# Side-chain replacements in a minibinder against a Lysobacter Hpt domain protein

The target is an Hpt domain protein from Lysobacter.

Target sequence: MKTPGFEPLSRLLRGDAARVRRVLEVFARCTGEDLQQLDRAWASRDWATIGALTHKMKSGCLQIGETSAAEGLASIEREVSAGSADDTLGRIFATTRDELDGVMMRVIAYLAYPDEAGEA

Starting binder sequence: MKFSDLTEEELAEILDEALDNPSEIKEILEKYEDPEIREELSELAKAQEKFGFNNEWLIAQVLLKFIDKAQN

Predicted structure:
Amino acid sequence: MKTPGFEPLSRLLRGDAARVRRVLEVFARCTGEDLQQLDRAWASRDWATIGALTHKMKSGCLQIGETSAAEGLASIEREVSAGSADDTLGRIFATTRDELDGVMMRVIAYLAYPDEAGEA
Amino acid sequence: MKFSDLTEEELAEILDEALDNPSEIKEILEKYEDPEIREELSELAKAQEKFGFNNEWLIAQVLLKFIDKAQN
Repeated sequence: MKTPGFEPLSRLLRGDAARVRRVLEVFARCTGEDLQQLDRAWASRDWATIGALTHKMKSGCLQIGETSAAEGLASIEREVSAGSADDTLGRIFATTRDELDGVMMRVIAYLAYPDEAGEA
Repeated sequence: MKFSDLTEEELAEILDEALDNPSEIKEILEKYEDPEIREELSELAKAQEKFGFNNEWLIAQVLLKFIDKAQN
């Protein structure tokens, strides 16, 4: 049984499990750093950094099939670009940030399993 | 040489090389005369310099994008 998850990335890479894992390892490391920086940027209202980080992470989430997180990131990017720093942005950020924790947990769980047949 | 001359498998091999040699990937990609790749790399380099983003994932993203284009 193959490891479940990340079907769009696996399909893109022709089912090459080793390559999928290598890409996800890089994604997890870099996105973990991005999330730390995003939290700091949010606390300091550094809109330029928030916009750049959400743009970067949106692309990554789309590539691994995390569409809901990508939509949230796109919404943050759009509101920041429009100069809208209101309560709506605060709600979208909180929801999206929570979804990104979910993305990270799923990637880390995937990487914790061996790439061989077995139970979940 | 141009990305239009590369097969999907050749692009995937470039991805492997990029993941193995992240410090060399810019030079690897600059061999290819592709204005879109150059623009993407330029934008990512500016973001890395300005915000300190890890360049390794950004370069992988560019390659995955072009692999996707080769399939369509």

All structures and outcomes here are computed from models of the binding interface, and none is measured.

## Helix 4 and the loop before it

Trial 1 changes binder Leu64 to His in helix 4, and the calculation strongly disfavors it. Leucine sits against target Leu9, Leu12, Leu13 and Gln63, whereas the histidine variant cannot be placed reliably on the target. A polar ring probably suits this leucine-rich patch poorly.

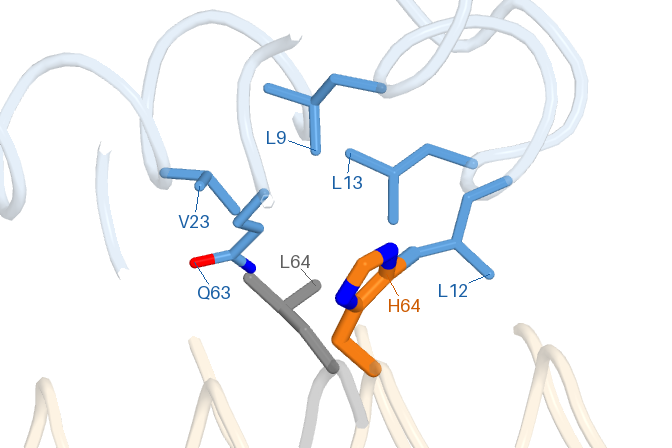
Binder Leu64 to His, with the old side chain gray, the new one orange, and target Leu9, Leu12, Leu13, Val23 and Gln63 blue. Here and below, any dashes link polar atoms that lie close in one sampled model; the text goes by what most predictions agree on, which may be fewer bonds.

Trial 2 pairs Phe53 to His, in the binder's loop, with Ala60 to Val, in helix 4. The result is a better predicted binder and becomes the incumbent. His53 trades phenylalanine's contacts with target Gln37, Ala52, Leu53 and Lys56 for a hydrogen bond to target Glu33. Val60 reaches target Val23, where alanine has no consistent partner. Either gain could outweigh the packing lost, including some at binder Phe51.

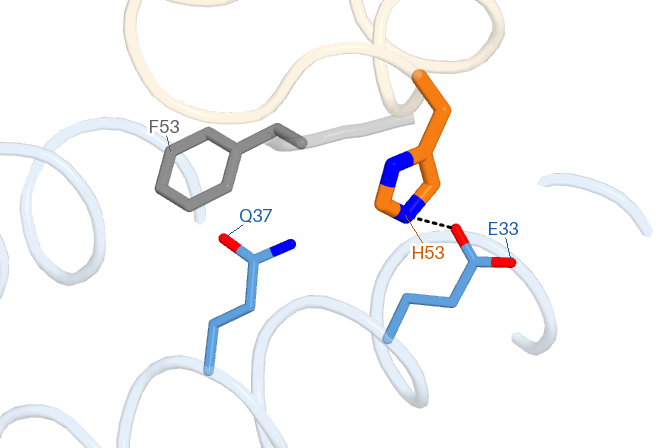
Binder Phe53 to His near target Glu33 and Gln37, with the old binder laid onto the new pose.

## Hydrophobic side chains of helices 1, 3 and 4

Trial 3, binder Leu19 to Phe in helix 1, is predicted to boost binding and is carried forward. The ring keeps leucine's contacts with target Arg22 and Val23 and adds Val26, suggesting that it covers this nonpolar surface more fully. Elsewhere, binder His53 gains a hydrogen bond to target Asp34, while binder Asn54 and Gln61 lose backbone hydrogen bonds.

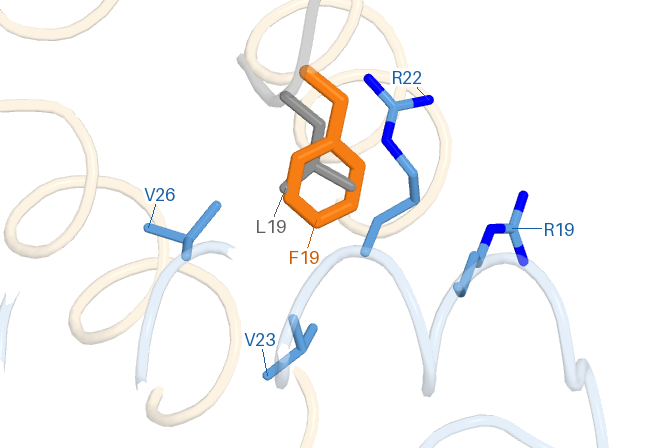
Binder Leu19 to Phe beside target Arg19, Arg22, Val23 and Val26.

Trial 4 combines binder Leu15 to Val, in helix 1, with Trp57 to Gln, in helix 4, and is predicted to be very damaging. In the incumbent, Leu15 only grazes target Leu13, but Trp57 lies across target Val23, Val26, Phe27, Cys30 and Gly60. The variant has no dependable bound arrangement. Removing the broad indole ring is the likelier cause, though the replacements are not separated.

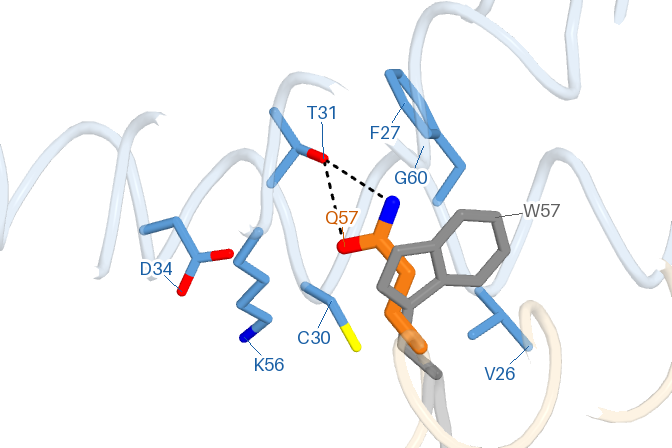
Binder Trp57 to Gln among target residues including Val26, Phe27, Cys30 and Gly60.

In trial 5, binder Leu64 to Phe gives a far poorer predicted binder. Leucine nestles among target Leu9, Leu12, Leu13, Val23 and Gln63; with phenylalanine, the binder's placement becomes uncertain. Since both a polar and a nonpolar ring fare badly, the site seems to need leucine's size and branched shape as well as its hydrophobicity.

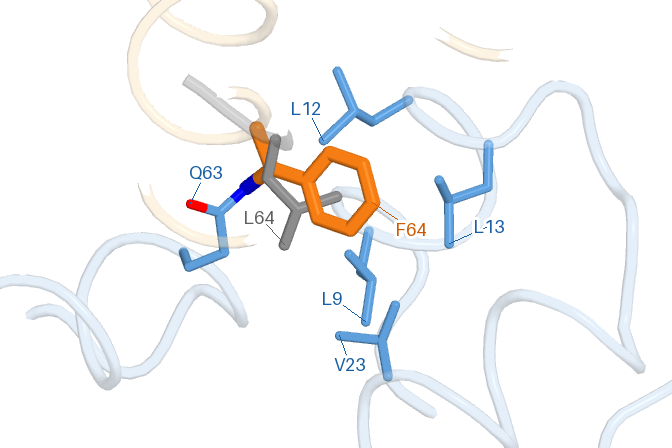
Binder Leu64 to Phe with target Leu9, Leu12, Leu13, Val23 and Gln63.

Trial 6 changes binder Phe51 to Met in helix 3, a replacement predicted to be very harmful. Phenylalanine touches target Gln37, Thr49 and Leu53, while methionine meets Ala52 and Leu53. Binder Phe19 also loses target Val26, and new helix 1 contacts with target Arg19 do not compensate. A flexible chain may brace this edge less well than a flat ring.

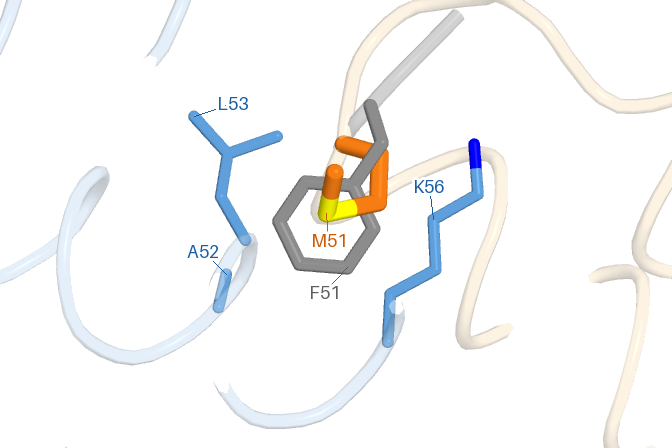
Binder Phe51 to Met near target Ala52, Leu53 and Lys56, with the old binder laid onto the new pose.

## Polar contacts and the packing beside them

Trial 7 makes two replacements in binder helix 1, Glu8 to Asp and Phe19 to Trp, which together are strongly disfavored by the calculation. Asp8 preserves the salt bridge to target Arg14. Trp19 contacts target Arg19, Arg22 and Val23 but gives up Val26. The larger ring may fit less well, although the shorter acid could also contribute.

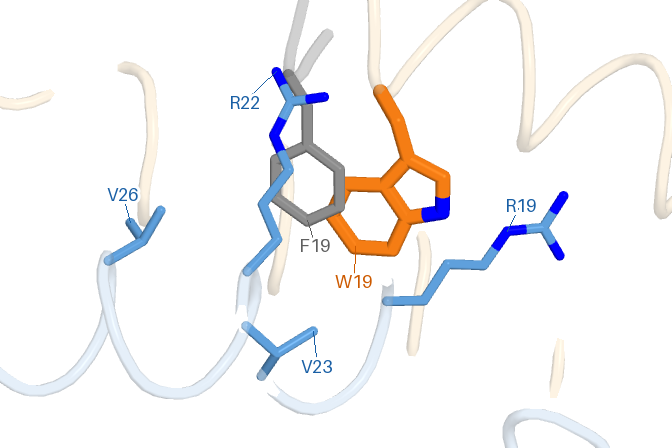
Binder Phe19 to Trp beside target Arg19, Arg22, Val23 and Val26.

Trial 8 shortens two side chains in binder helix 4, Gln61 to Asn and Ile67 to Val, and is predicted to diminish binding sharply. Asn61 still hydrogen-bonds to target Ser59 and touches target Gln63, but the backbone hydrogen bond with the latter disappears. Val67 retains target Leu12. Farther away, binder Asp20 loses its salt bridge to target Arg22 and binder Phe19 loses target Val26, so the shorter chains may alter how the whole binder sits.

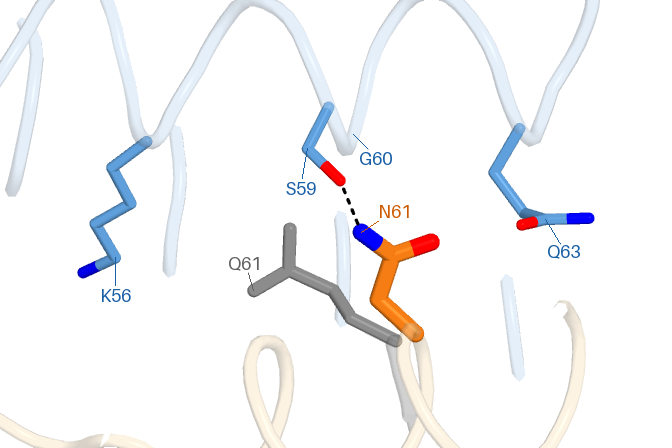
Binder Gln61 to Asn with target Lys56, Ser59, Gly60 and Gln63.

Trial 9 joins binder Glu43 to Tyr, in helix 3, with Glu56 to Gln, in helix 4, yielding a much poorer predicted binder. Tyr43 makes a new contact with target His55. Neutral Gln56, however, only brushes target Val26 and Arg29, where glutamate provides packing and a salt bridge. The lost charge pair is a plausible cause, with the tyrosine's share unknown.

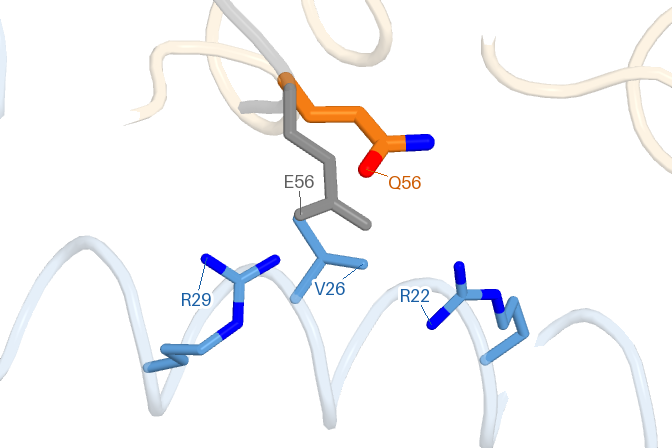
Binder Glu56 to Gln near target Arg22, Val26 and Arg29.

In trial 10, binder Phe19 to Tyr accompanies Leu64 to Phe, and the pair is predicted to be severely damaging. No trustworthy complex emerges to show what becomes of the contacts around target Val26 and Leu12. Phe64 alone has a similar effect in trial 5, so this says little about tyrosine.

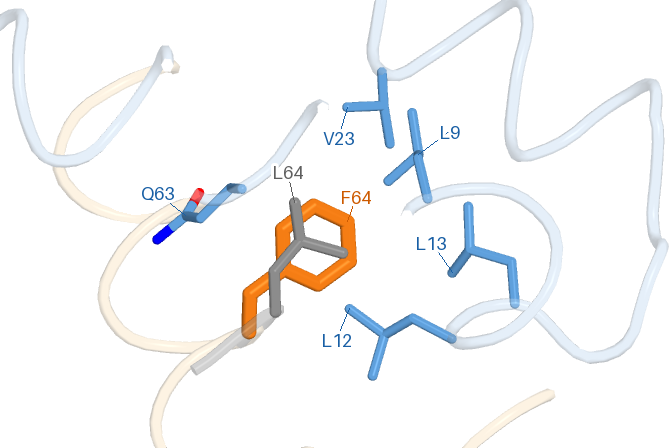
Binder Leu64 to Phe amid target Leu9, Leu12, Leu13, Val23 and Gln63.

Trial 11 changes binder Glu8 to Ile and Phe19 to Leu; the calculation heavily disfavors the combination. Ile8 still touches target Arg14 but cannot form a salt bridge. Leu19 keeps target Arg22 while losing Val23 and Val26. This agrees with the preference for phenylalanine in trial 3, and the missing charge may add to the cost.

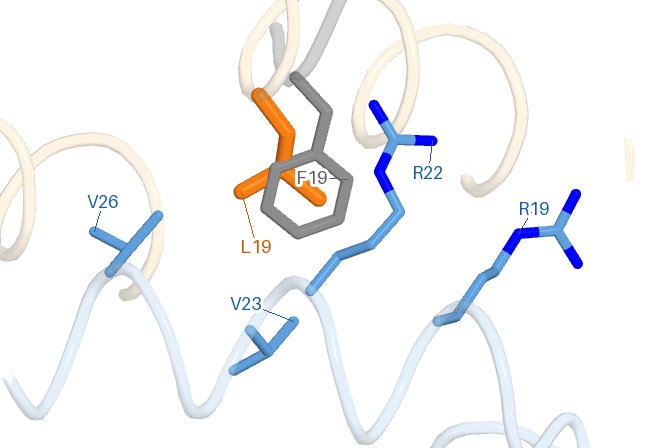
Binder Phe19 to Leu beside target Arg19, Arg22, Val23 and Val26.

Trial 12, binder Glu13 to Asp in helix 1 with Trp57 to His, is predicted to be highly harmful. Asp13 gives up only a glancing contact with target Arg19. His57 holds target Val26 and Cys30 but no longer reaches Val23, Phe27 or Gly60. The smaller aromatic ring apparently cannot fill the space that tryptophan occupies.

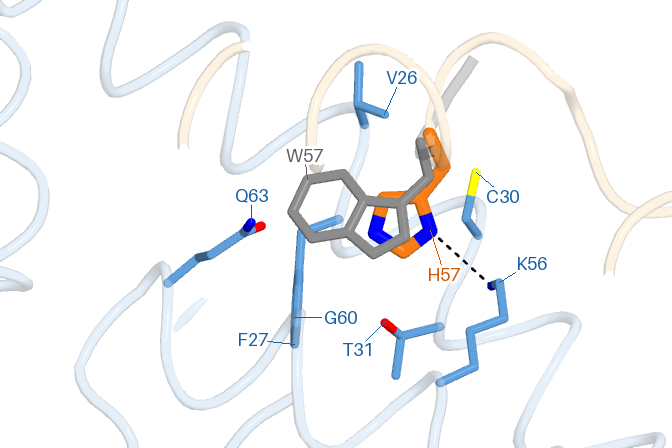
Binder Trp57 to His among target residues including Val26, Phe27, Cys30 and Gly60.

## Helices 2 and 3 and the tip of helix 4

Trial 13 combines binder Glu49 to Asp, in helix 3, with Asp68 to Arg, in helix 4. It is predicted to be advantageous, and both replacements enter the incumbent. Binder position 49 has no regular target partner before or after. Arg68 keeps aspartate's contact with target Leu12 and adds hydrogen bonds to the side chain and backbone of target Gln63. Arginine's reach and donor groups probably explain the gain, though it is not tested alone.

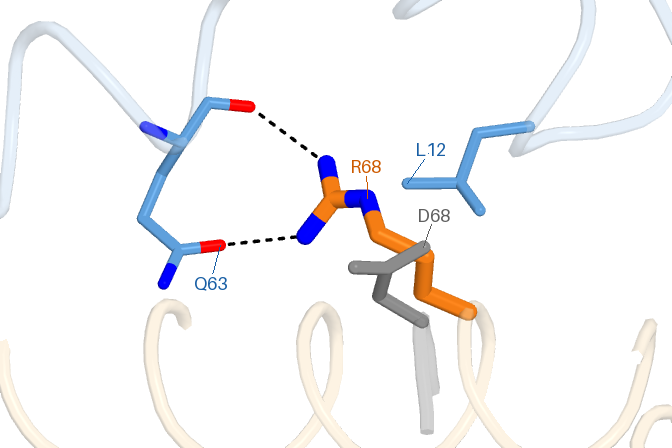
Binder Asp68 to Arg with target Leu12 and Gln63.

Trial 14 changes binder Ser23 to Asp, in helix 2, and Leu44 to Val, in helix 3, and is predicted to diminish binding. Leu44 skims target Ser59, while Ser23 and both new residues make no lasting contact. Binder Arg68 loses its hydrogen bond to the backbone of target Gln63, but other contacts appear, leaving the result without a clear explanation.

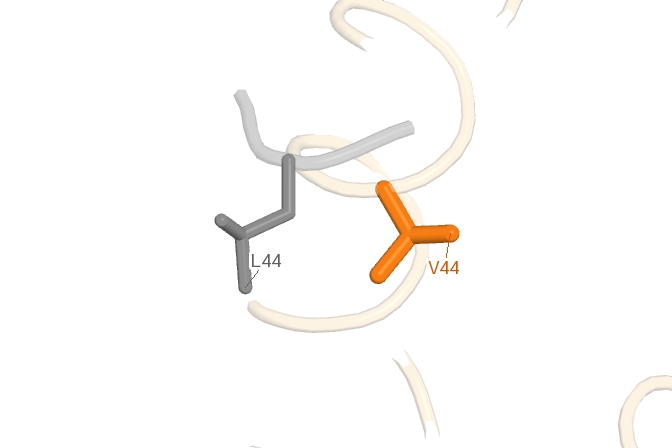
Binder Leu44 to Val, with the old binder laid onto the new pose and no target residue close enough to draw.

## The aromatic positions

Trial 15 pairs Glu33 to Lys, in a binder loop, with binder Trp57 to Gln and produces a far poorer predicted binder. The loop position has no stable target contact in either form. Gln57 touches target Cys30 and hydrogen-bonds to target Lys56, but abandons Val26, Phe27 and Gly60. The new polar bond seems a poor exchange for broad nonpolar burial, consistent with trials 4 and 12.

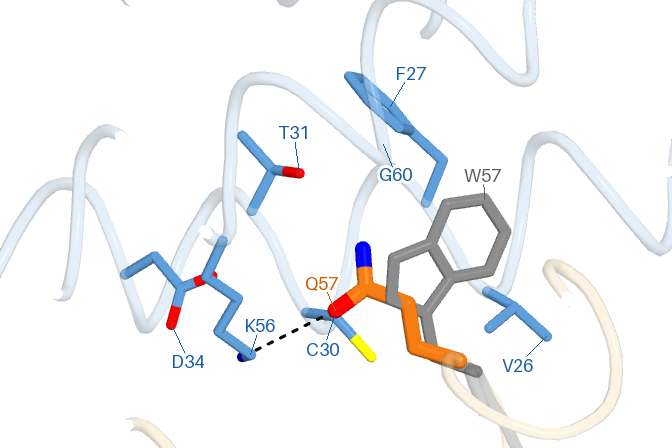
Binder Trp57 to Gln near target residues including Val26, Phe27, Cys30, Lys56 and Gly60.

In trial 16, binder Phe51 to Leu is strongly disfavored by the calculation. In this incumbent, phenylalanine spans target Gln37, Thr49, Ala52 and Leu53, with a backbone hydrogen bond to Gln37. Leucine retains only Leu53. Together with the methionine result, this suggests that the site rewards a wide aromatic face over an aliphatic chain.

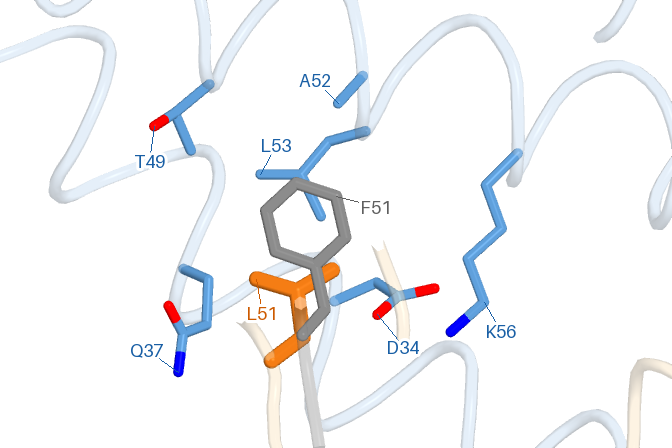
Binder Phe51 to Leu with target residues including Gln37, Thr49, Ala52 and Leu53.

Trial 17 changes binder Phe19 to Leu and, in helix 3, Lys50 to Arg, and is predicted to be very damaging. Leu19 still touches target Arg22 but loses the backbone hydrogen bond to it, along with target Val23 and Val26. Arg50 merely shifts a faint contact from target Ala52 to Ala48 and Thr49. The missing ring is the likelier cause, given trial 3.

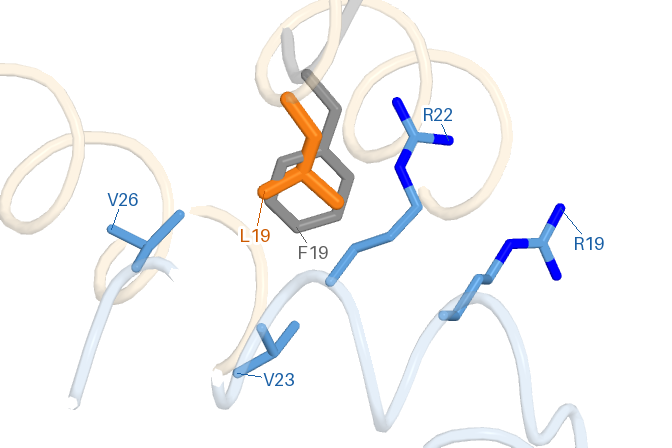
Binder Phe19 to Leu against target Arg19, Arg22, Val23 and Val26.

## The whole interface

The best design is the incumbent from trial 13, carrying Leu19 to Phe, Glu49 to Asp, Phe53 to His, Ala60 to Val and Asp68 to Arg. It is a far better predicted binder than the start, and its interface is modelled with confidence.

Final binder sequence: MKFSDLTEEELAEILDEAFDNPSEIKEILEKYEDPEIREELSELAKAQDKFGHNNEWLIVQVLLKFIRKAQN

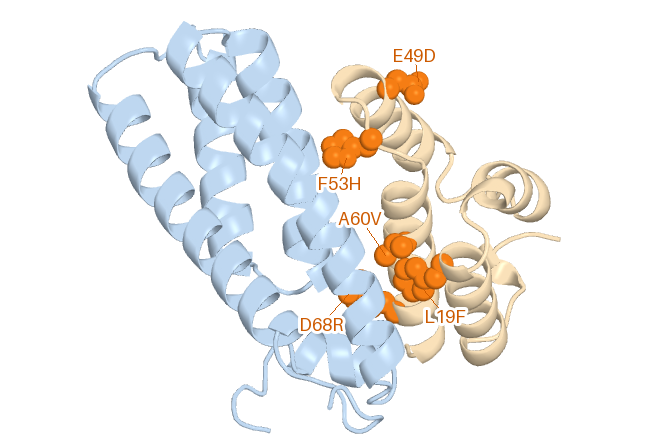
The final complex, with the target pale blue, the binder pale orange, and side chains that differ from the start as orange spheres.

The predictions favor closely fitted hydrophobic side chains on the binder: Trp57 over target Val26, Phe27, Cys30 and Gly60; Leu64 against target Leu9 and Leu12; Phe19 along target Arg22, Val23 and Val26; and Phe51 across target Gln37, Thr49, Ala52 and Leu53. Single replacements support the choices at binder positions 19, 51 and 64, while the case for Trp57 rests on consistent paired trials.

Around this core, the favored design sets binder Glu8, Asp16, Asp20 and Glu56 opposite target Arg14, Arg19, Arg22 and Arg29, respectively. Long polar side chains, binder Gln61 and Arg68, reach target Ser59 and Gln63. Binder Val60, against target Val23, and binder His53 are favored as a pair, but the histidine's partners vary between models, ending at target Cys30 and Lys56.

The predictions argue against rings at binder position 64, smaller polar residues at 57, and aliphatic chains at 19 or 51. More tentatively, because the evidence comes from paired replacements, they also discourage enlarging Phe19 to Trp, neutralizing Glu8 or Glu56, and shortening Gln61 and Ile67.